The target is bacterial thioredoxin, a small protein that reduces disulfide bonds in other proteins through a conserved Trp-Cys-Gly-Pro-Cys motif. The site beside that motif poses a mixed chemical problem. A tryptophan, a methionine, valines and isoleucines offer a greasy surface that rewards nonpolar side chains, but acidic residues border it, and a loop exposes backbone polar groups that want hydrogen-bonding partners. A binder must satisfy both characters at once. All the structures, contacts and binding outcomes described here were computed by models; none was measured in a laboratory.

Target sequence: MAKIELTKENFAQEVLQSDKPVLIDFWASWCGPCKMLSPVIDQLAEEAVDFKVASVDTEDQMDLAVSHNITSIPCLVVYKDGKEVNRSVGFIPKEKILELVNA

Starting binder, a 77-residue helical minibinder: SERARLEALKMELQKKVVRLMMRARHAGVLSAEMDRKLKALIDYIQETESARKIRQEFKRVMAEAAKSPAIKEIINQ

Here is the predicted structure of the unmutated complex.
């Protein structure tokens, strides 16, 4: 499945109205740990069946970062049934990301 | 409308504060004291219904933050 690029315009459709859990990676190009996390997020996007993988470029979509109270990146946020259910700040490995999505 | 303009101002200023916090935290130049003050500024912007008071408090807190040369550089990027 392709990784979804989120904007304030598609957030409701792709995340709030999703019938699957959505993993969201808040990132920026200047963020070293975000770059380390990026290939892990891309791998999850390819492999995921039971959840969607999305990303927010905070430099382009700061409105989304503000509305989610994201003040440190990388930050992973999990939505289920239109509501945020988990989040994690900082780099974590794939196994911990899967635990975050499945918790 | 005046309500819509106030909400746009709140979003505009919060974006600047959050961008500063992200970059300053990443660069390791955000003290615990300034972190608390920037968080309090976000709360103040959200709670306050006066554009003038919001702009005044934003200016005051950002000027205090800019006393750090490293933070001033981030603000000016």
């Amino acid at each position: 499945m392709a990784k979804i690029e989120l904007t304030k315009e598609n957030f409701a459709q792709e995340v709030l109205q999703s019938d699957k859990p959505v993993l969201i990676d808040f990132w920026a190009s200047w963020c070293g740990p975000c770059k380390m996390l990026s290939p892990v997020i891309d791998q999850l996007a390819e492999e995921a069946v039971d959840f969607k993988v999305a990303s927010v470029d905070t430099e382009d979509q700061m409105d989304l970062a503000v509305s989610h109270n994201i003040t440190s990146i990388p930050c992973l946020v999990v939505y289920k049934d239109g509501k945020e259910v988990n989040r994690s700040v900082g780099f974590i490995p794939k196994e911990k990301i899967l635990e975050l999505v499945n918790a | 409308s005046e309500r819509a303009r106030l909400e746009a101002l709140k979003m505009e200023l919060q974006k600047k504060v959050v961008r500063l916090m992200m970059r300053a935290r990443h660069a390791g130049v955000l003290s615990a004291e300034m972190d608390r003050k920037l968080k309090a500024l976000i709360d103040y912007i959200q709670e306050t219904e006066s554009a003038r008071k919001i702009r005044q408090e934003f200016k005051r807190v950002m000027a205090e933050a800019a006393k750090s040369p490293a933070i001033k550089e981030i603000i000016n990027q």

In the starting model, helix 1 of the binder supplied the whole interface. Its M22 sat among the target's W30, T58, M62, I70, T71 and I73. Nearer the start of the helix, M11, Q14, K15 and V18 lay along the target's V66, with K15 also forming a salt bridge to D63. R19 and R23 paired with E59, R25 hydrogen-bonded to T71, and H26 rested against W30 and C31. This starting binder was the first template; each design below edited the template of its moment.

### Design 1: position 11

The edit was M to W at position 11, early in helix 1. The calculation disfavored it by a wide margin, so the template stayed as it was. M11 had touched the target's D63 and V66; W11 kept V66 but exchanged D63 for S67. A likely reason is size: the bulky, rigid tryptophan may not fit where a flexible methionine did.

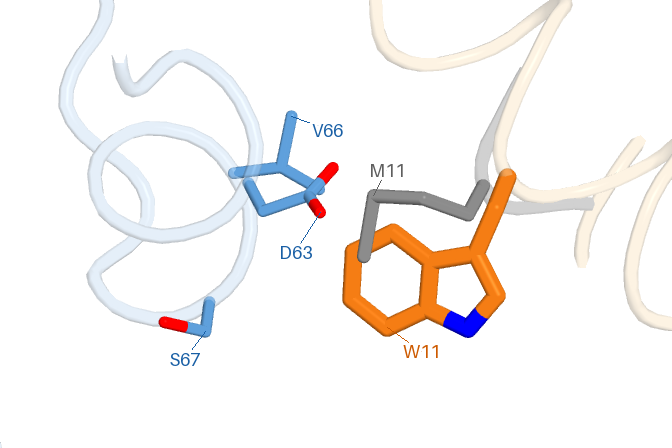
Binder edit M11W, with the old side chain in gray, the new one in orange and target residues D63, V66 and S67 in blue. Throughout, dashed lines are the polar contacts of just the one model drawn; only those that persist from model to model count as bonds in the text.

### Design 2: position 11 again

Here the edit was M to A at position 11. Predicted binding was weaker, a plain loss though not as heavy as the tryptophan's, and the template was kept. The alanine had no lasting contact with the target, whereas M11 had covered D63 and V66. Alanine's side chain is probably too short to reach the surface.

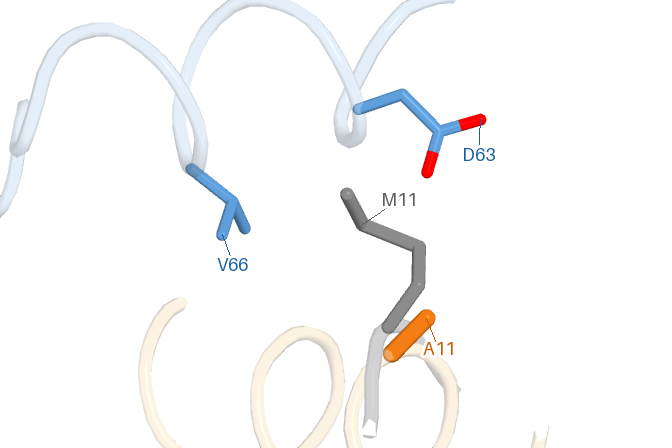
Binder edit M11A, shown with target residues D63 and V66.

### Design 3: positions 22 and 47

Two edits came together: M to L at position 22, in the middle of the helix 1 interface, and E to Q at position 47, in helix 2. The pair outperformed the template in silico and became the new template. L22 held W30, T71 and I73 and gained S72, but gave up T58, M62 and I70. Nearby, V18 and R25 lost contacts with T71, although R25 still hydrogen-bonded to that residue's backbone. Position 47 touched nothing before or after. The contact list, shorter overall, does not explain the gain, and the two edits cannot be separated.

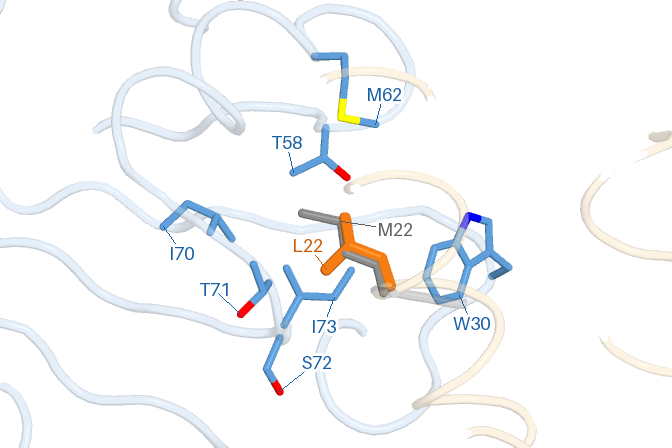
Binder edit M22L, shown with target residues W30, T58, M62, I70, T71, S72 and I73.

### Design 4: positions 15, 19, 23 and 42

Four edits were made at once: K to F at 15, R to K at 19, R to K at 23, all in helix 1, and I to Q at 42 in helix 2. The combination came out far behind in the prediction, and the template did not change. In the template, K15 bridged to D63 and lay against M62 and V66, while R23 paired with E59 and covered W30. R19 and I42 only grazed M62 and T71. The model could not place the new design reliably, so its contacts cannot be read. Losing the positive charge opposite D63 may have hurt, but no single edit can be blamed.

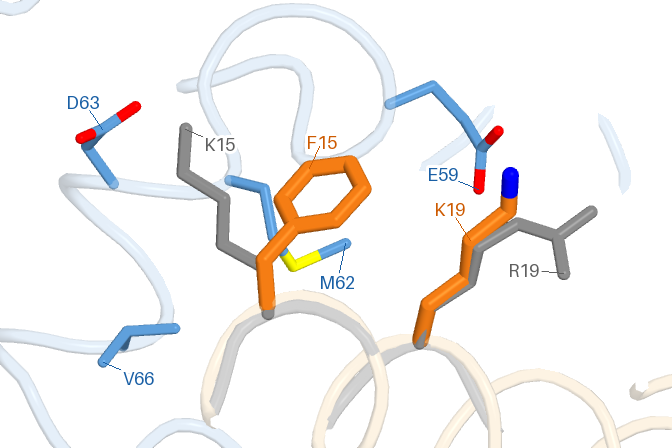
Binder edits K15F and R19K, laid onto the earlier design's pose, with target residues E59, M62, D63 and V66.

### Design 5: position 42

The edit was I to D at position 42, in helix 2 at the edge of the interface. It underperformed in silico, and the template was retained. I42 had made only a light contact with the target's T71, and D42 made none that lasted. Trading a nonpolar side chain for a charged one probably cost what little that contact offered.

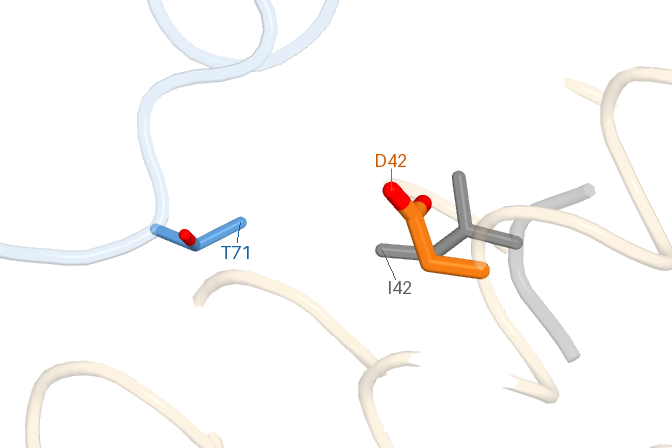
Binder edit I42D, shown with target residue T71.

### Design 6: positions 11 and 42

This design joined M to T at position 11 with I to F at position 42. Predicted binding was much weaker, so the template carried on unchanged. F42 gained contacts with V66 and N69, yet T11 merely brushed D63 and lost V66. Threonine is shorter and more polar than methionine, which may explain the lost contact, though the pair's result belongs to both edits.

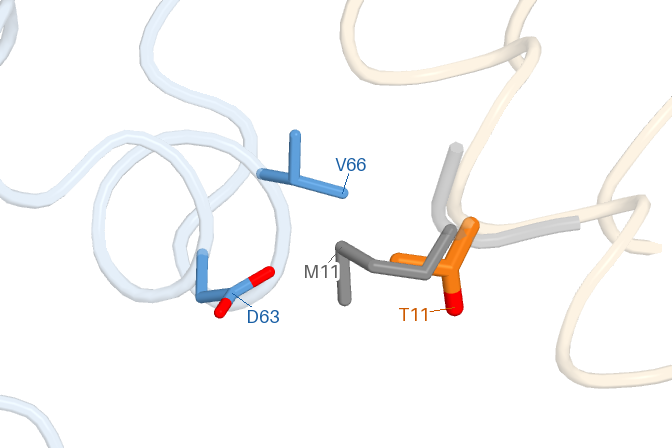
Binder edit M11T, shown with target residues D63 and V66.

### Design 7: position 22

The edit was L to H at position 22, the center of the greasy patch. It came out behind in the prediction, and the template stood. H22 stayed against W30 and T71 and added a hydrogen bond to the backbone of I70, but it lost S72 and I73. The new polar contact apparently did not repay the swap of a nonpolar side chain for a more polar one.

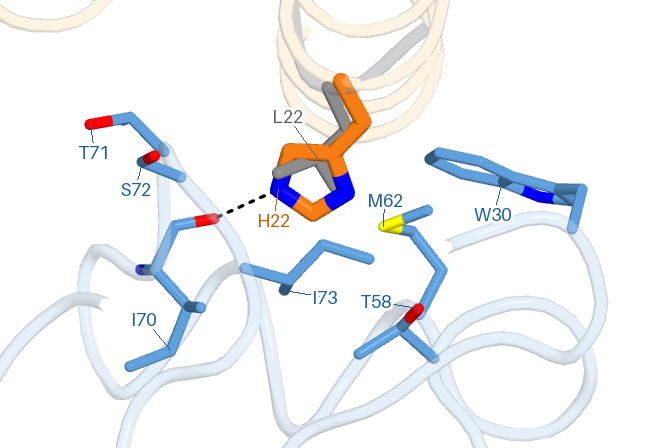
Binder edit L22H, shown with target residues W30, T58, M62, I70, T71, S72 and I73.

### Design 8: position 23

Here R became A at position 23, on the part of helix 1 facing W30 and E59. The calculation strongly disfavored it, leaving the template in place. R23 had done two jobs, lying against W30 and forming a salt bridge with E59, and A23 did neither. The loss of the positive charge beside an acidic residue is a plausible cause.

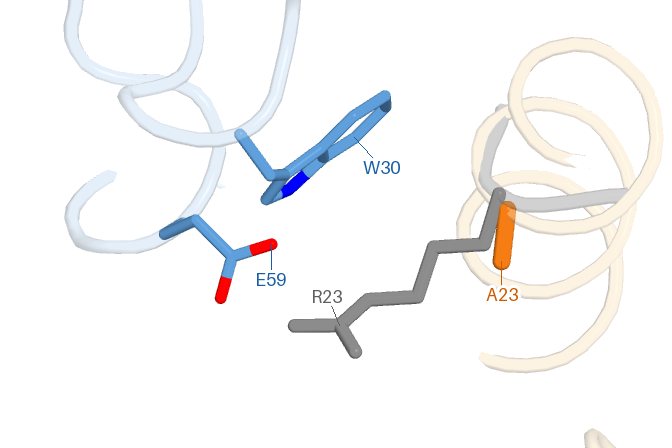
Binder edit R23A, shown with target residues W30 and E59.

### Design 9: position 25

The edit was R to S at position 25, near the loop that holds T71 and S72. It finished level with the template in silico, so the template was not replaced. R25 had hydrogen-bonded to the backbone of T71 and touched S72; S25 kept no steady contact. These interactions therefore seem to have contributed little to the predicted binding, perhaps because the arginine was largely exposed to water.

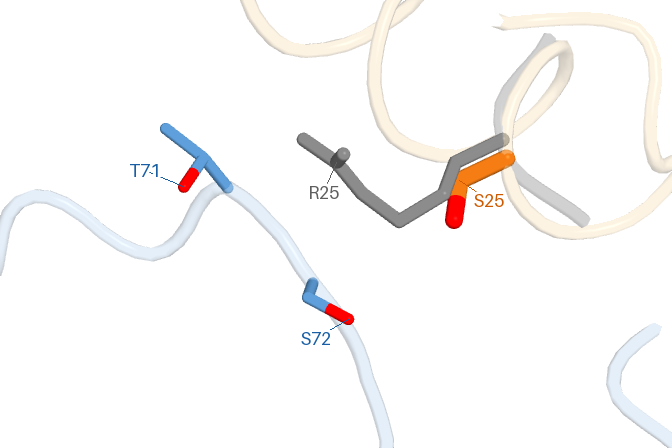
Binder edit R25S, shown with target residues T71 and S72.

### Design 10: positions 15 and 26

Two helix 1 edits were paired: K to W at position 15 and H to S at position 26. The pair underperformed by a large margin in silico, and the template remained. W15 touched T58, E59 and M62 but gave up D63, its salt bridge and V66. V18 also lost M62 and V66, while L22 gained I70. S26 still met W30, as H26 had. Tryptophan cannot replace lysine's charge beside D63, a likely part of the cost.

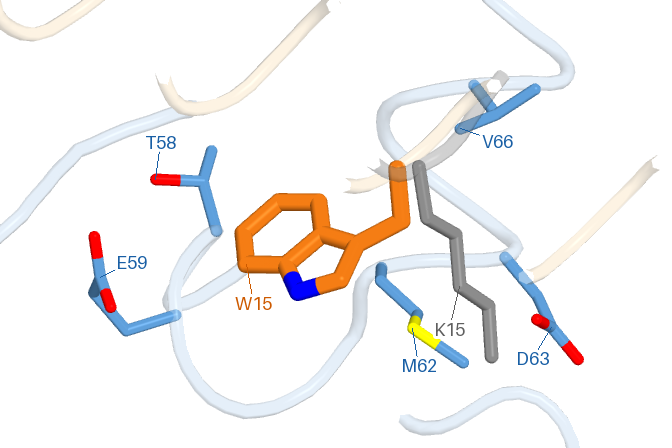
Binder edit K15W, shown with target residues T58, E59, M62, D63 and V66.

### Design 11: position 26

This time H to S at position 26 was made alone. Predicted binding was stronger, and the design became the new template. S26 kept the contact with W30, and L22 picked up T58. The smaller side chain may simply sit more easily beside the tryptophan. The result also suggests that K15W, not H26S, weighed down the previous pair.

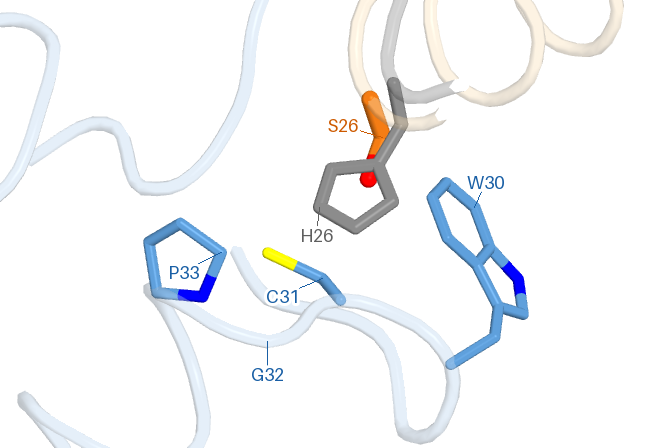
Binder edit H26S, shown with target residues W30, C31, G32 and P33.

### Design 12: position 22

The edit was L to K at position 22. It fell far behind in the prediction, and the template was unchanged. L22 had touched W30, T58, I70, T71, S72 and I73. With K22 the model gave no dependable placement, so there are no new contacts to compare. A charged lysine would be expected to pay a high price for entering such a nonpolar patch.

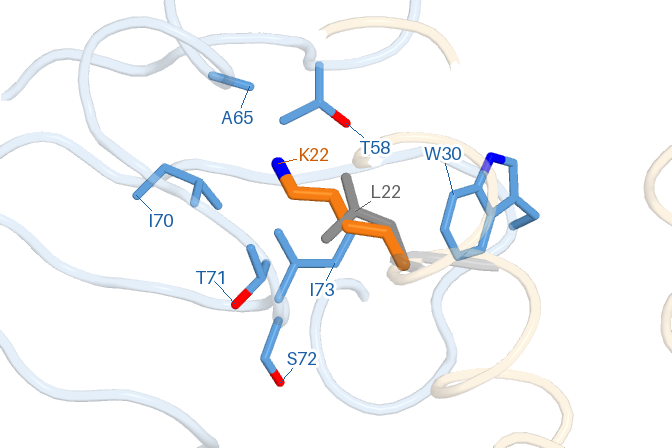
Binder edit L22K, laid onto the earlier design's pose, with target residues W30, T58, A65, I70, T71, S72 and I73.

### Design 13: positions 14 and 23

Q to V at position 14 was combined with R to H at position 23. The calculation disfavored the pair, and the template was kept. V14 still touched V66. H23 still met W30, but a hydrogen bond to E59 replaced the salt bridge. Elsewhere, M11 lost D63 and L22 lost T58. Histidine is often uncharged near neutral pH, so it may answer E59 less strongly than arginine, though the two edits were not tested apart.

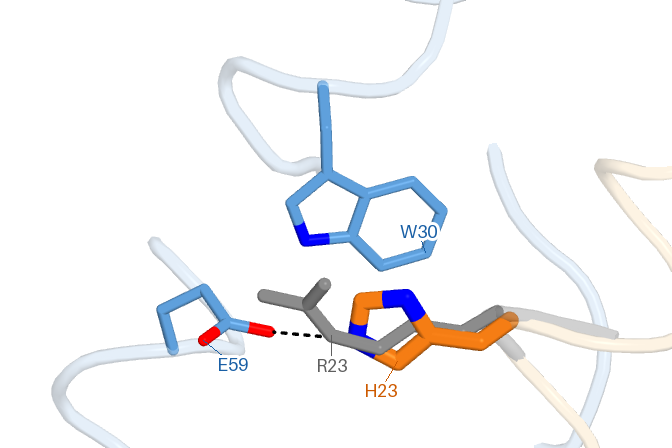
Binder edit R23H, shown with target residues W30 and E59.

### Design 14: position 18

The edit was V to W at position 18, where helix 1 meets M62 and V66. Predicted binding was far weaker, and the template held. No trustworthy pose came back for W18, so its contacts are unknown. Its bulk is the natural suspect, since valine fills much less space.

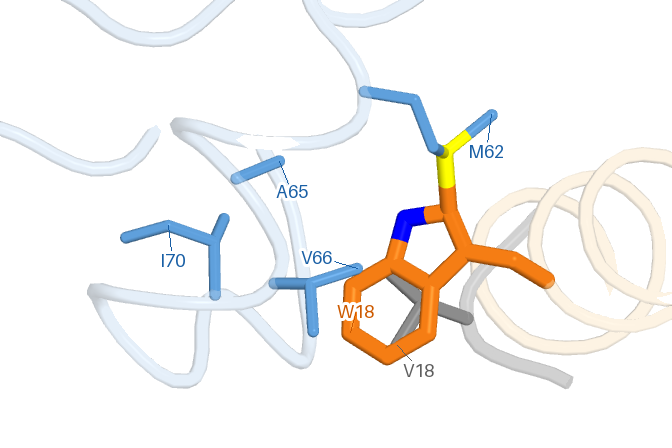
Binder edit V18W, shown with target residues M62, A65, V66 and I70.

### Design 15: positions 25, 46, 68 and 72

Four edits arrived together: R to N at 25 in helix 1, Q to R at 46 in helix 2, S to N at 68 in a loop, and K to L at 72 in helix 4. The set outperformed the template in silico and replaced it. N25 preserved the hydrogen bond to the backbone of T71 and the contact with S72. Q46 had only skimmed N69, whereas R46 hydrogen-bonded to N69 and to the backbone of V66. Positions 68 and 72 touched nothing. M11, K15 and L22 each lost one contact, with D63, V66 and T58 respectively. The new polar contacts of R46 may have helped, but credit cannot be divided.

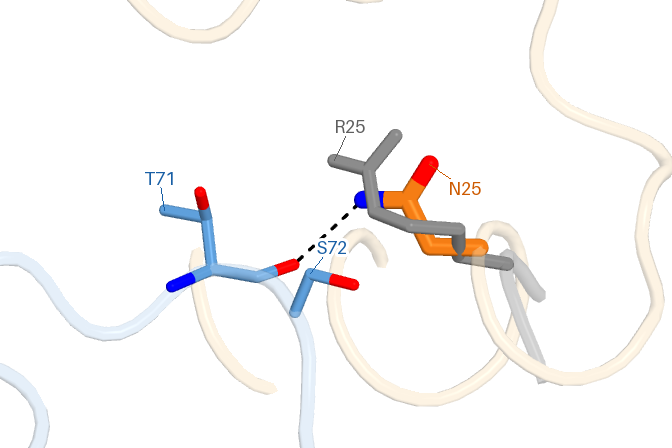
Binder edit R25N, shown with target residues T71 and S72.

### Design 16: positions 22 and 46

L to F at position 22 was joined with R to P at position 46. The pair came out far behind in the prediction, and the template stayed. F22 kept every contact of L22 and added T58 and M62, yet P46 lost both hydrogen bonds of R46, and V18 lost V66. Proline fits poorly inside a helix, which may have contributed, but the edits remain unseparated.

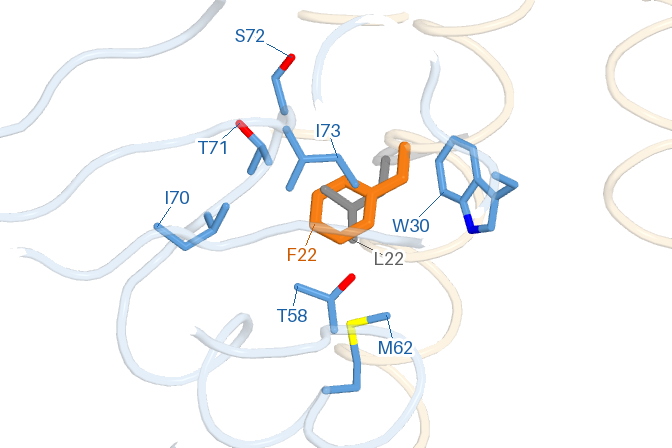
Binder edit L22F, shown with target residues W30, T58, M62, I70, T71, S72 and I73.

### The final binder

The best design overall was design 15, whose predicted binding was far stronger than the starting binder's. It carries M22L, R25N, H26S, Q46R, E47Q, S68N and K72L.

Final binder: SERARLEALKMELQKKVVRLMLRANSAGVLSAEMDRKLKALIDYIRQTESARKIRQEFKRVMAEAAKNPAILEIINQ

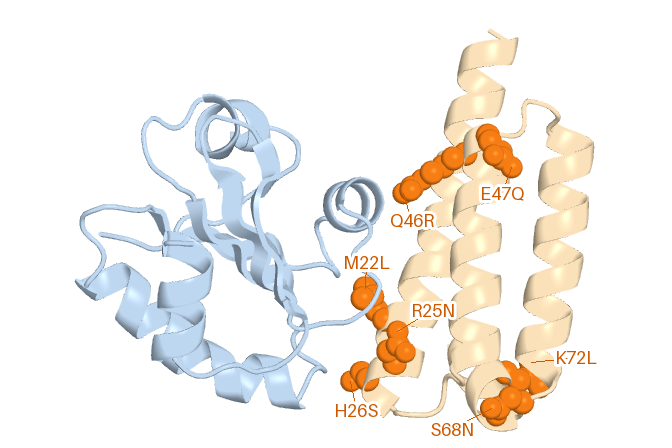
The whole final complex, with the target in pale blue, the binder in pale orange and the side chains that differ from the start as orange spheres.

### What this target wants from a binder

The predictions favor a helix that presents a nonpolar side chain at position 22 to W30, I70, T71, S72 and I73. Leucine served there; histidine and lysine were disfavored, and phenylalanine failed only alongside R46P, so it remains open. Position 11 favors methionine over tryptophan or alanine, with threonine doubtful because it was tested in a pair. Position 18 favors valine over tryptophan near M62 and V66.

Charge matters at the acidic edge. Arginine at position 23 suits W30 and E59, and losing it to alanine was costly. Lysine at position 15 suits D63; both aromatic replacements did badly, though never alone. Position 26 favors a small serine beside W30, and position 25 looks tolerant. At position 42, aspartate is best avoided. Arginine at position 46 is promising for its hydrogen bonds to V66 and N69, but its own effect was never isolated.

Above all, the predictions warn against counting contacts: some designs gained them and still fell behind.